The target is a DUF4351 domain-containing protein from Nocardia, possibly a single domain of it: MSTADRLRAEGEARGEMRGRAETVLEQLALRFGPVSVAISGRVRAADIAELRLWTVRVLDSDSLDAVFE

The starting binder is an antibody Fv: VH: EVQLVESGGGLVQPGGSLRLSCAASGFTFSKSVMNWVRQAPGKGLEWVGEIWKLLGKVTTHYAESVKGRFTISRDDSKNSLYLQMNSLKTEDTAVYYCARDNVGVFGPEEEYTKNVPWGQGTTVTVSS VL: DIVMTQTPLSLSVTPGQPASISCKSSQSVKFTEDVDDLNWVLQKPGQSPQRLIYEASNRFSGVPDRFSGSGSGTDFTLKISRVEAEDVGVYYCMQGLPPSTFGQGTKLEIK

Predicted complex (target, then binder):
Amino acid sequence: MSTADRLRAEGEARGEMRGRAETVLEQLALRFGPVSVAISGRVRAADIAELRLWTVRVLDSDSLDAVFE
Amino acid sequence: EVQLVESGGGLVQPGGSLRLSCAASGFTFSKSVMNWVRQAPGKGLEWVGEIWKLLGKVTTHYAESVKGRFTISRDDSKNSLYLQMNSLKTEDTAVYYCARDNVGVFGPEEEYTKNVPWGQGTTVTVSS
Amino acid sequence: DIVMTQTPLSLSVTPGQPASISCKSSQSVKFTEDVDDLNWVLQKPGQSPQRLIYEASNRFSGVPDRFSGSGSGTDFTLKISRVEAEDVGVYYCMQGLPPSTFGQGTKLEIK
């Protein structure tokens, strides 16, 4: 793998993670209102496993706390 | 330059109407929760209301003292916030400020942590 | 409406000494178990308000580290470790859960 190929792959992965985080934040805002700075930071720093989990939980949790338990 | 500039204040009789404007620059206005806050002469700060928008849905909330008389609106294409004030009372006399919350409706991390200073305000005087 | 009660309402401090302002809310101001929507604002004489603290304890950029916020739920405190002449003004706590409400203000003066 060339250095250019590796840098492109890393950029694509970061773009996908940013898109997933933004989707979670939109869904949180739709269900629970504008997102605090702390919650936004937590979601943007999350790994893929956390984002997948929270994407599911936003759909059916009764509270903002329950999404992140 | 990051700023908020209020305008439209003036002298009006009780029962009259006035429309305030707030011009925003240097931050992503369309993804921001915006507020109106007022300060009567010699008094403390009083929240008037908020407005935010997500996916075409506009949400507003108002202080009980202005509910039904004041309407907050925004024009994201002009980066502008508005306050329509109807049925004005002498107790509405104040300096009116617009302000951005540091929470966001939604946006990139660098936008919602940006410190947006309050404007210098616009003065509304309601008297006979 | 959530009532925000500040104490003291007036505070006179010798330069270099600490100051402490209490803010109590009539109900919880939590977004979540871990996050409180409690803000501190300063209005210096003749100026527009400026933000100091968000989410109980976070300083806005440019706010000196002698300012610190603490507390959770209904009880909050703003501390100034060493008061300077430029710190004169009125300090407000504000909760951001709509409808948002301000405390009455605490006037800080230099002795």

The site centres on the target's Gly33–Ser36 loop and the helices around it. The heavy chain meets this loop and reaches Leu25, Leu30 and Arg44, while the light chain covers Ser36–Ala38, Leu64 and Asp65. Binder residues are prefixed H: (heavy) or L: (light) and numbered sequentially along each chain; unprefixed residues are the target's. All structures and outcomes are computed rather than measured, and may be mistaken.

## Step 1: CDR-H3

For binding to the target, is H:Val103→Glu an upgrade or a downgrade?

Neither; it is a predicted sideways move. Valine lies against Pro34, Val35 and Ser36, whereas glutamate keeps only Val35, suggesting that some of this packing is dispensable. The baseline stays.

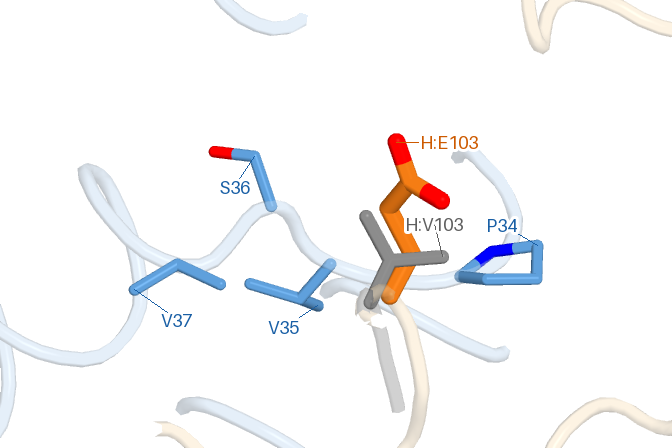
H:Val103→Glu, with the old side chain gray, the new one orange and target Pro34–Val37 blue. Dashes in these pictures mark polar contacts in a single prediction; only those that persist from model to model count as bonds in the text.

## Step 2: Light framework

How would you characterise the impact of L:Tyr54→Leu on the bound state?

The modelled bound state is destabilised. Tyrosine rests on Val37, and the shorter leucine may not replace its broad ring, though the variant cannot be placed reliably enough to check.

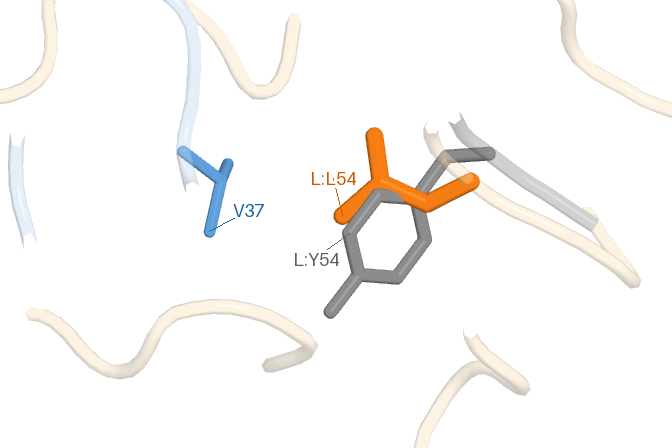
L:Tyr54→Leu beside target Val37.

## Step 3: CDR-H3 and CDR-L1

Might H:Gly104→Leu with L:Phe31→Thr make this a weaker binder?

Yes, a weaker one is predicted. The glycine forms a backbone-to-backbone hydrogen bond with Val35, and the phenylalanine touches Ser36. Leucine could crowd that close backbone pairing, but the new pose is uncertain and either edit could be responsible.

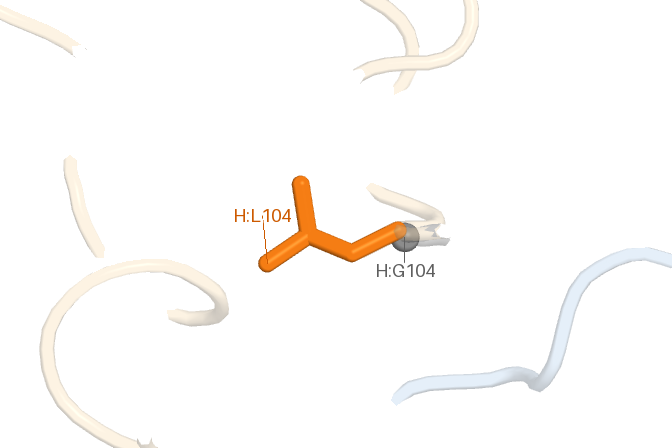
H:Gly104→Leu, with no target residue near enough to draw.

## Step 4: CDR-H2 and CDR-H3

Is it true that H:Leu54→Arg with H:Asn102→Glu leaves binding unaffected?

No, binding is expected to drop. The leucine covers Ala29 and Leu30, and the asparagine meets Val37. Both edits bring charge to nonpolar surfaces, a plausible cost, although no dependable pose shows it.

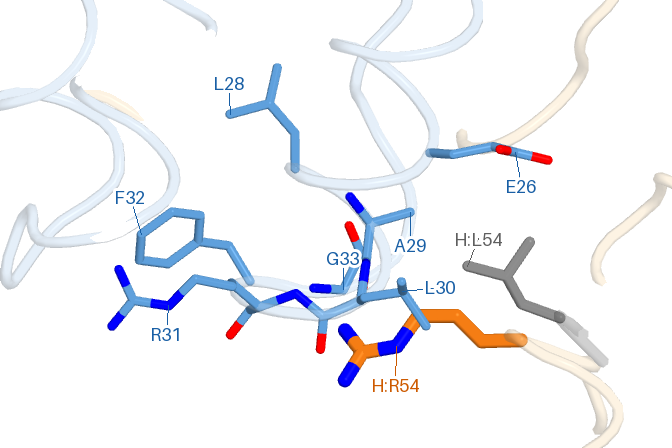
H:Leu54→Arg overlaid on the earlier pose, near target Glu26, Ala29 and Leu30.

## Step 5: CDR-H3

Can you tell me if H:Val103→Trp with H:Glu109→Val compromises binding?

Yes, predicted binding is compromised. H:Val103 sits against Pro34–Ser36, while H:Glu109 has no steady target partner. Tryptophan may be too bulky beside the loop, but the new contacts are unresolved and losing the glutamate could also matter.

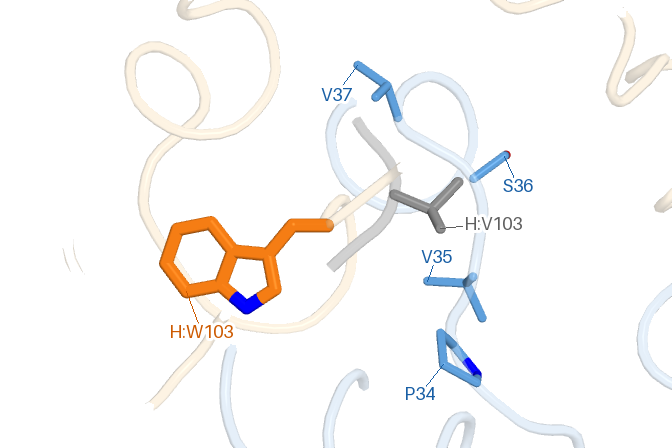
H:Val103→Trp beside target Pro34–Val37.

## Step 6: CDR-H2 and CDR-H3

Is H:Trp52→Leu with H:Phe106→Arg an upgrade or a downgrade?

It is a computed downgrade. The tryptophan lies over Gly33 and Pro34, and the phenylalanine against Leu25. The variant has no well-defined placement, perhaps because it gives up aromatic packing at both spots.

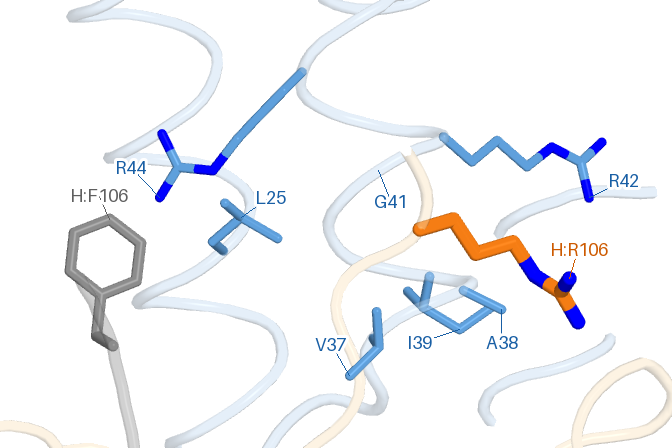
H:Phe106→Arg overlaid on the earlier pose, with target Leu25, Val37 and Arg44.

## Step 7: CDR-H3

How does H:Val103→Arg affect the bound state?

The predicted bound state is stabilised, and the edit joins the baseline. Arginine keeps Pro34 and Val35 but leaves Ser36, while L:Phe31 gains contact with Leu64. Its long hydrocarbon stem probably stands in for valine. No new salt bridge appears, and the contacts do not fully explain the gain.

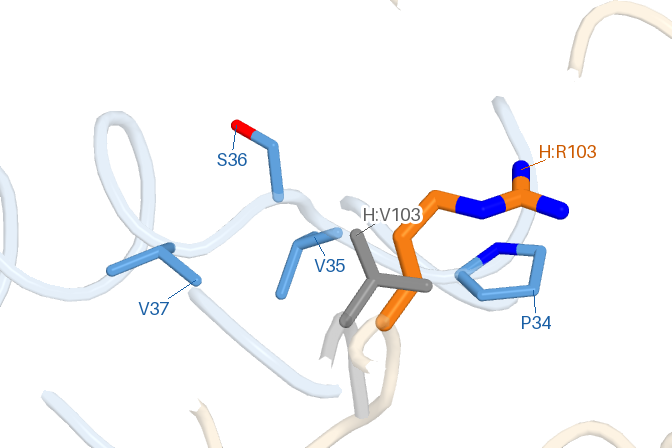
H:Val103→Arg beside target Pro34–Val37.

## Step 8: CDR-H3

Might H:Tyr112→Trp make this a weaker binder?

Not weaker, just about equivalent in the prediction. Both rings cover Val37 and Ser40. Tryptophan also reaches Arg44, and H:Phe106 picks up Glu26, but the extra contact brings no clear advantage, so tyrosine stays.

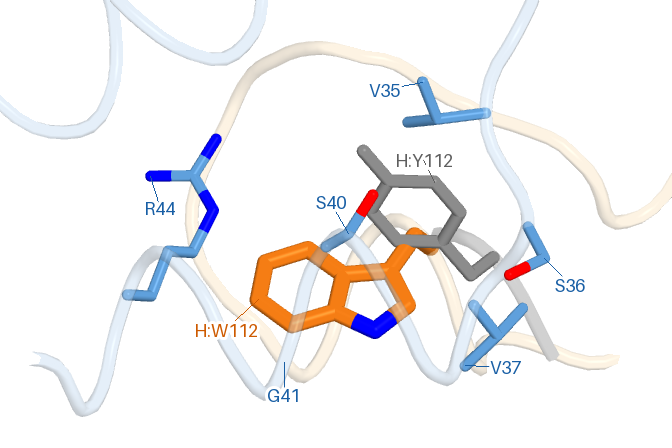
H:Tyr112→Trp with target Val37, Ser40 and Arg44.

## Step 9: CDR-L2

Is it true that L:Glu55→Met leaves binding unaffected?

No, predicted binding drops sharply. Glutamate lies against Ser36 and Val37 and hydrogen-bonds to the backbone of Val37 and Ala38. These begin a helix, where exposed amide groups generally welcome a carboxylate. Methionine lacks that group, which probably explains the loss; its own placement is uncertain.

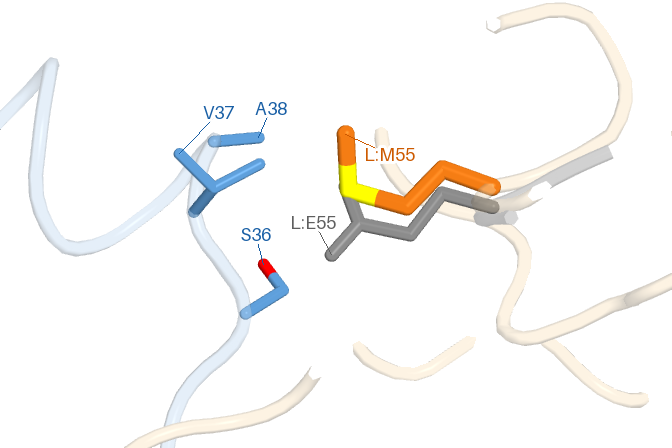
L:Glu55→Met with target Ser36, Val37 and Ala38.

## Step 10: CDR-H3

Does H:Arg103→Pro compromise binding?

Yes, computed binding is severely compromised. Arginine rests on Pro34 and Val35, whereas the proline variant yields no trustworthy pose. Proline restricts the backbone and may distort neighbouring H:Gly104, which pairs with Val35.

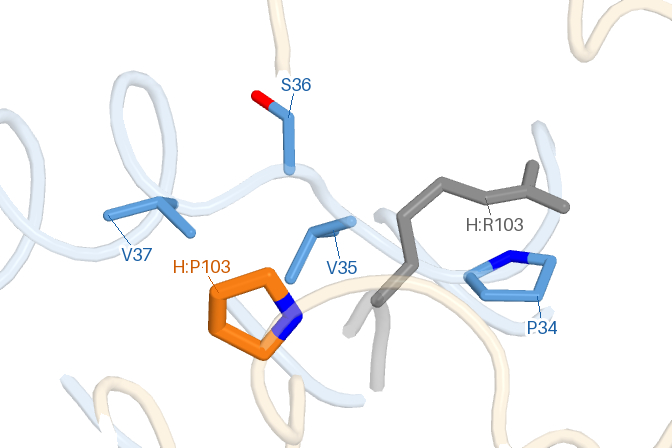
H:Arg103→Pro overlaid on the earlier pose, beside target Pro34–Val37.

## Step 11: CDR-H3

For binding, is H:Gly107→Trp an upgrade or a downgrade?

It is a predicted upgrade and is carried forward. Glycine only grazes Arg44. Tryptophan spreads across Arg18, Ala21, Glu22 and Arg44, and its backbone hydrogen-bonds to Arg44. H:Glu109 also gains a salt bridge to Arg44, and H:Tyr112 reaches Ser36. Covering this helical surface apparently outweighs L:Glu55 losing its Val37 packing and Ala38 hydrogen bond.

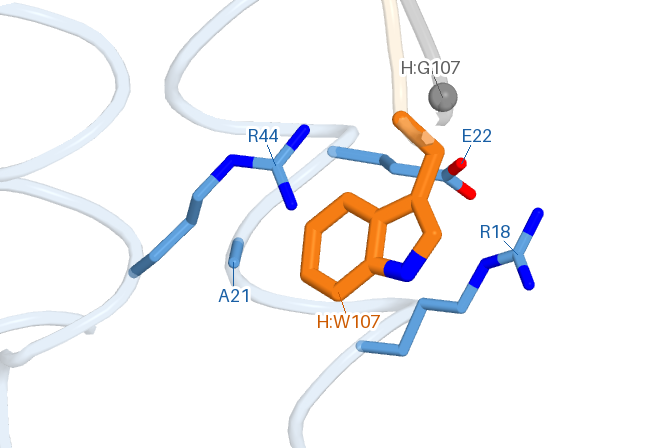
H:Gly107→Trp with target Arg18, Ala21, Glu22 and Arg44.

## Step 12: CDR-H2 and CDR-H3

What do H:Lys57→Leu and H:Trp107→Tyr together do to the bound state?

They destabilise it in the model. Either residue at H:57 merely brushes Leu30. Tyrosine still touches Arg44 but loses the backbone hydrogen bond and the Arg18, Ala21 and Glu22 patch, although L:Glu55 recovers its contacts. The smaller ring is the likelier cause, but this step does not isolate it.

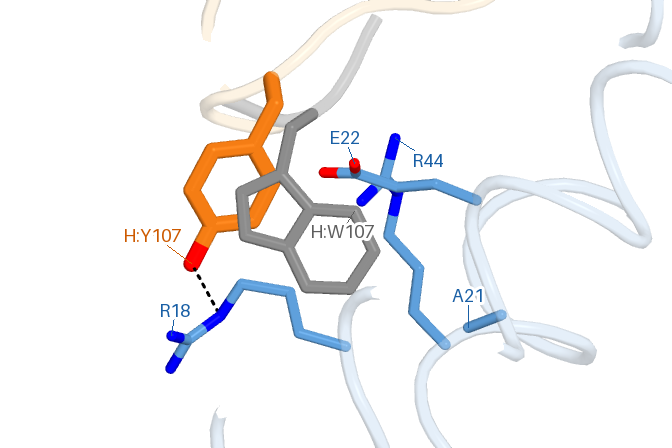
H:Trp107→Tyr with target Arg18, Ala21, Glu22 and Arg44.

## Step 13: CDR-L1

Could you tell me whether L:Phe31→Tyr makes a weaker binder?

Yes, the binder is expected to be weaker. Phenylalanine only skims Pro34, Ser36 and Leu64. Tyrosine hydrogen-bonds to the Pro34 backbone and settles against Ser36, Ile39 and Leu64. L:Glu55 regains its contacts, while H:Tyr112 loses Ser36. These mostly added contacts do not explain the decline.

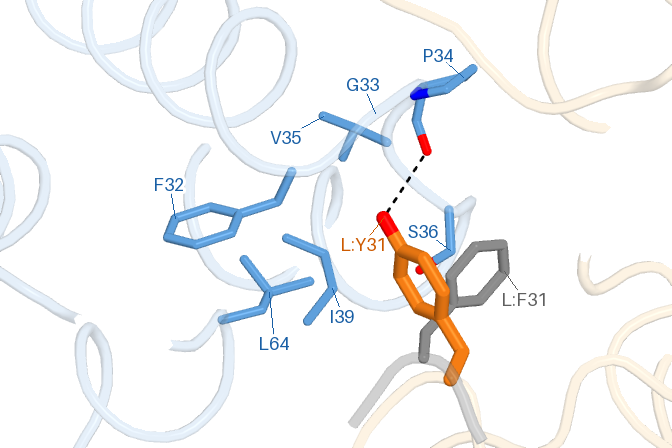
L:Phe31→Tyr with target Pro34, Ser36, Ile39 and Leu64.

## Step 14: CDR-H3

Would H:Trp107→Val leave binding unaffected?

No, modelled binding drops. Valine keeps the backbone hydrogen bond to Arg44 but none of tryptophan's packing. The H:Glu109 salt bridge, the H:Phe106 backbone bond to Arg44 and the H:Val105 contact with Leu25 also go. Gains at L:Glu55 and between H:Phe106 and Glu22 seem not to compensate, suggesting that the large ring itself matters.

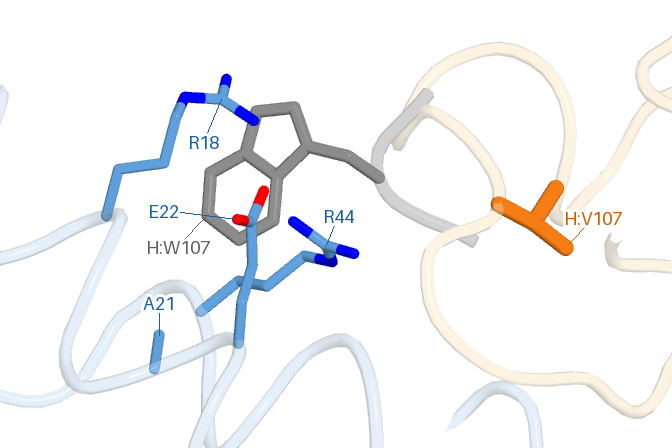
H:Trp107→Val with target Arg18, Ala21, Glu22 and Arg44.

## Step 15: CDR-L1

Can you tell me if L:Phe31→Glu with L:Asp37→Leu compromises binding?

It doesn't; it strengthens predicted binding, and both edits enter the baseline. Where phenylalanine makes glancing contact, glutamate hydrogen-bonds to the backbone and side chain of Ser36 and lies against Leu64. The leucine just reaches Ser36, whereas aspartate has no steady partner. L:Glu55 gains packing with Ser36 and Val37 and recovers its Ala38 bond, while the H:Glu109 salt bridge and the H:Tyr112 contact with Ser36 are lost. The new hydrogen bonds plausibly help, but the result belongs to the pair.

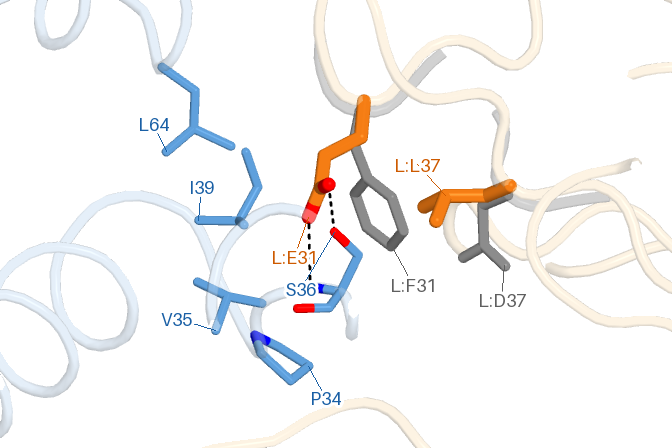
L:Phe31→Glu and L:Asp37→Leu with target Pro34, Ser36, Ile39 and Leu64.

## Step 16: CDR-H2 and CDR-L1

Is H:Trp52→Gln with L:Thr32→Val an upgrade or a downgrade?

It is a large predicted downgrade. The tryptophan covers Ala29, Gly33 and Pro34, and the threonine meets Ile39 and Leu64; the new contacts cannot be assigned. Valine resembles threonine in shape, so suspicion falls on the lost ring, though neither edit is tested alone.

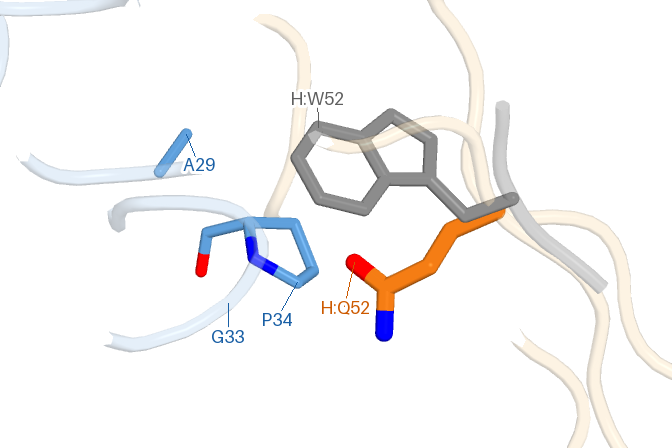
H:Trp52→Gln overlaid on the earlier pose, with target Ala29, Gly33 and Pro34.

## Step 17: CDR-L1

How would you characterise the impact of L:Glu31→Ala on the bound state?

The computed bound state is destabilised, so glutamate stays. Alanine loses the hydrogen bonds and packing with Ser36 and scarcely reaches Leu64. Because L:Leu37 remains, this supports a contribution from glutamate itself.

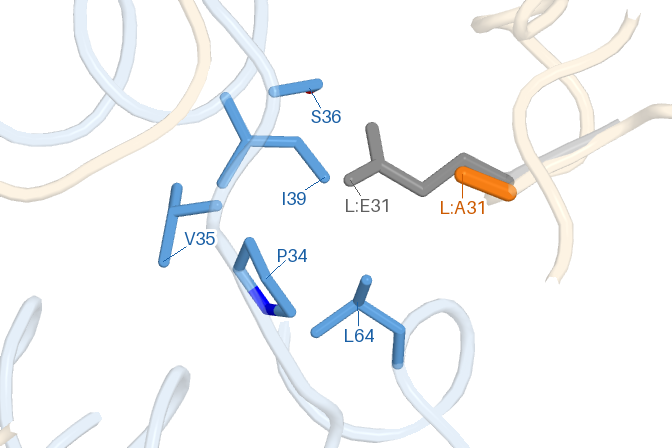
L:Glu31→Ala with target Pro34, Ser36, Ile39 and Leu64.

## The resulting design

The best design overall is: VH: EVQLVESGGGLVQPGGSLRLSCAASGFTFSKSVMNWVRQAPGKGLEWVGEIWKLLGKVTTHYAESVKGRFTISRDDSKNSLYLQMNSLKTEDTAVYYCARDNRGVFWPEEEYTKNVPWGQGTTVTVSS VL: DIVMTQTPLSLSVTPGQPASISCKSSQSVKETEDVDLLNWVLQKPGQSPQRLIYEASNRFSGVPDRFSGSGSGTDFTLKISRVEAEDVGVYYCMQGLPPSTFGQGTKLEIK

It carries H:Val103→Arg, H:Gly107→Trp, L:Phe31→Glu and L:Asp37→Leu. It is predicted to bind far better than the start, with moderate confidence in the modelled interface.

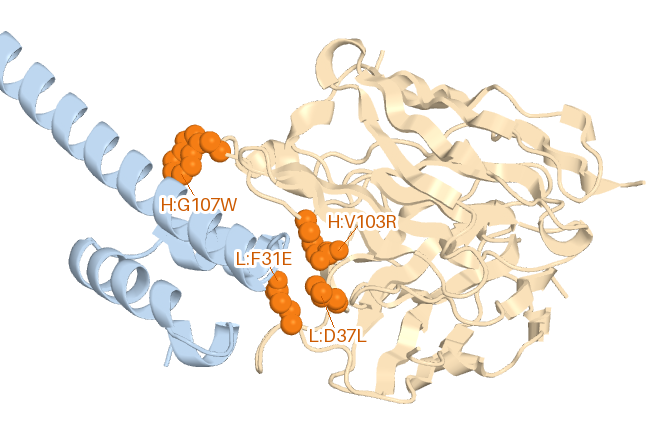
The whole complex, with the target pale blue, the binder pale orange and side chains that differ from the start as orange spheres.

What does this target want from a binder?

The predictions favor hydrogen bonds along Val35–Ala38, supplied by the backbone of H:Gly104 and the carboxylates of L:Glu31 and L:Glu55. They favor arginine at H:103 beside Pro34 and Val35, and tryptophan at H:107 spanning Arg18, Ala21, Glu22 and Arg44. Aromatic rings suit Val37, with tyrosine at L:54 and either tyrosine or tryptophan at H:112. Paired edits suggest, less firmly, keeping H:Trp52, H:Leu54 and H:Phe106 on their nonpolar patches.

The clearest single edits to avoid are proline at H:103 and methionine at L:55. The predictions also disfavor shrinking H:Trp107 and placing tyrosine or alanine at L:31, and extra contacts alone do not ensure better predicted binding.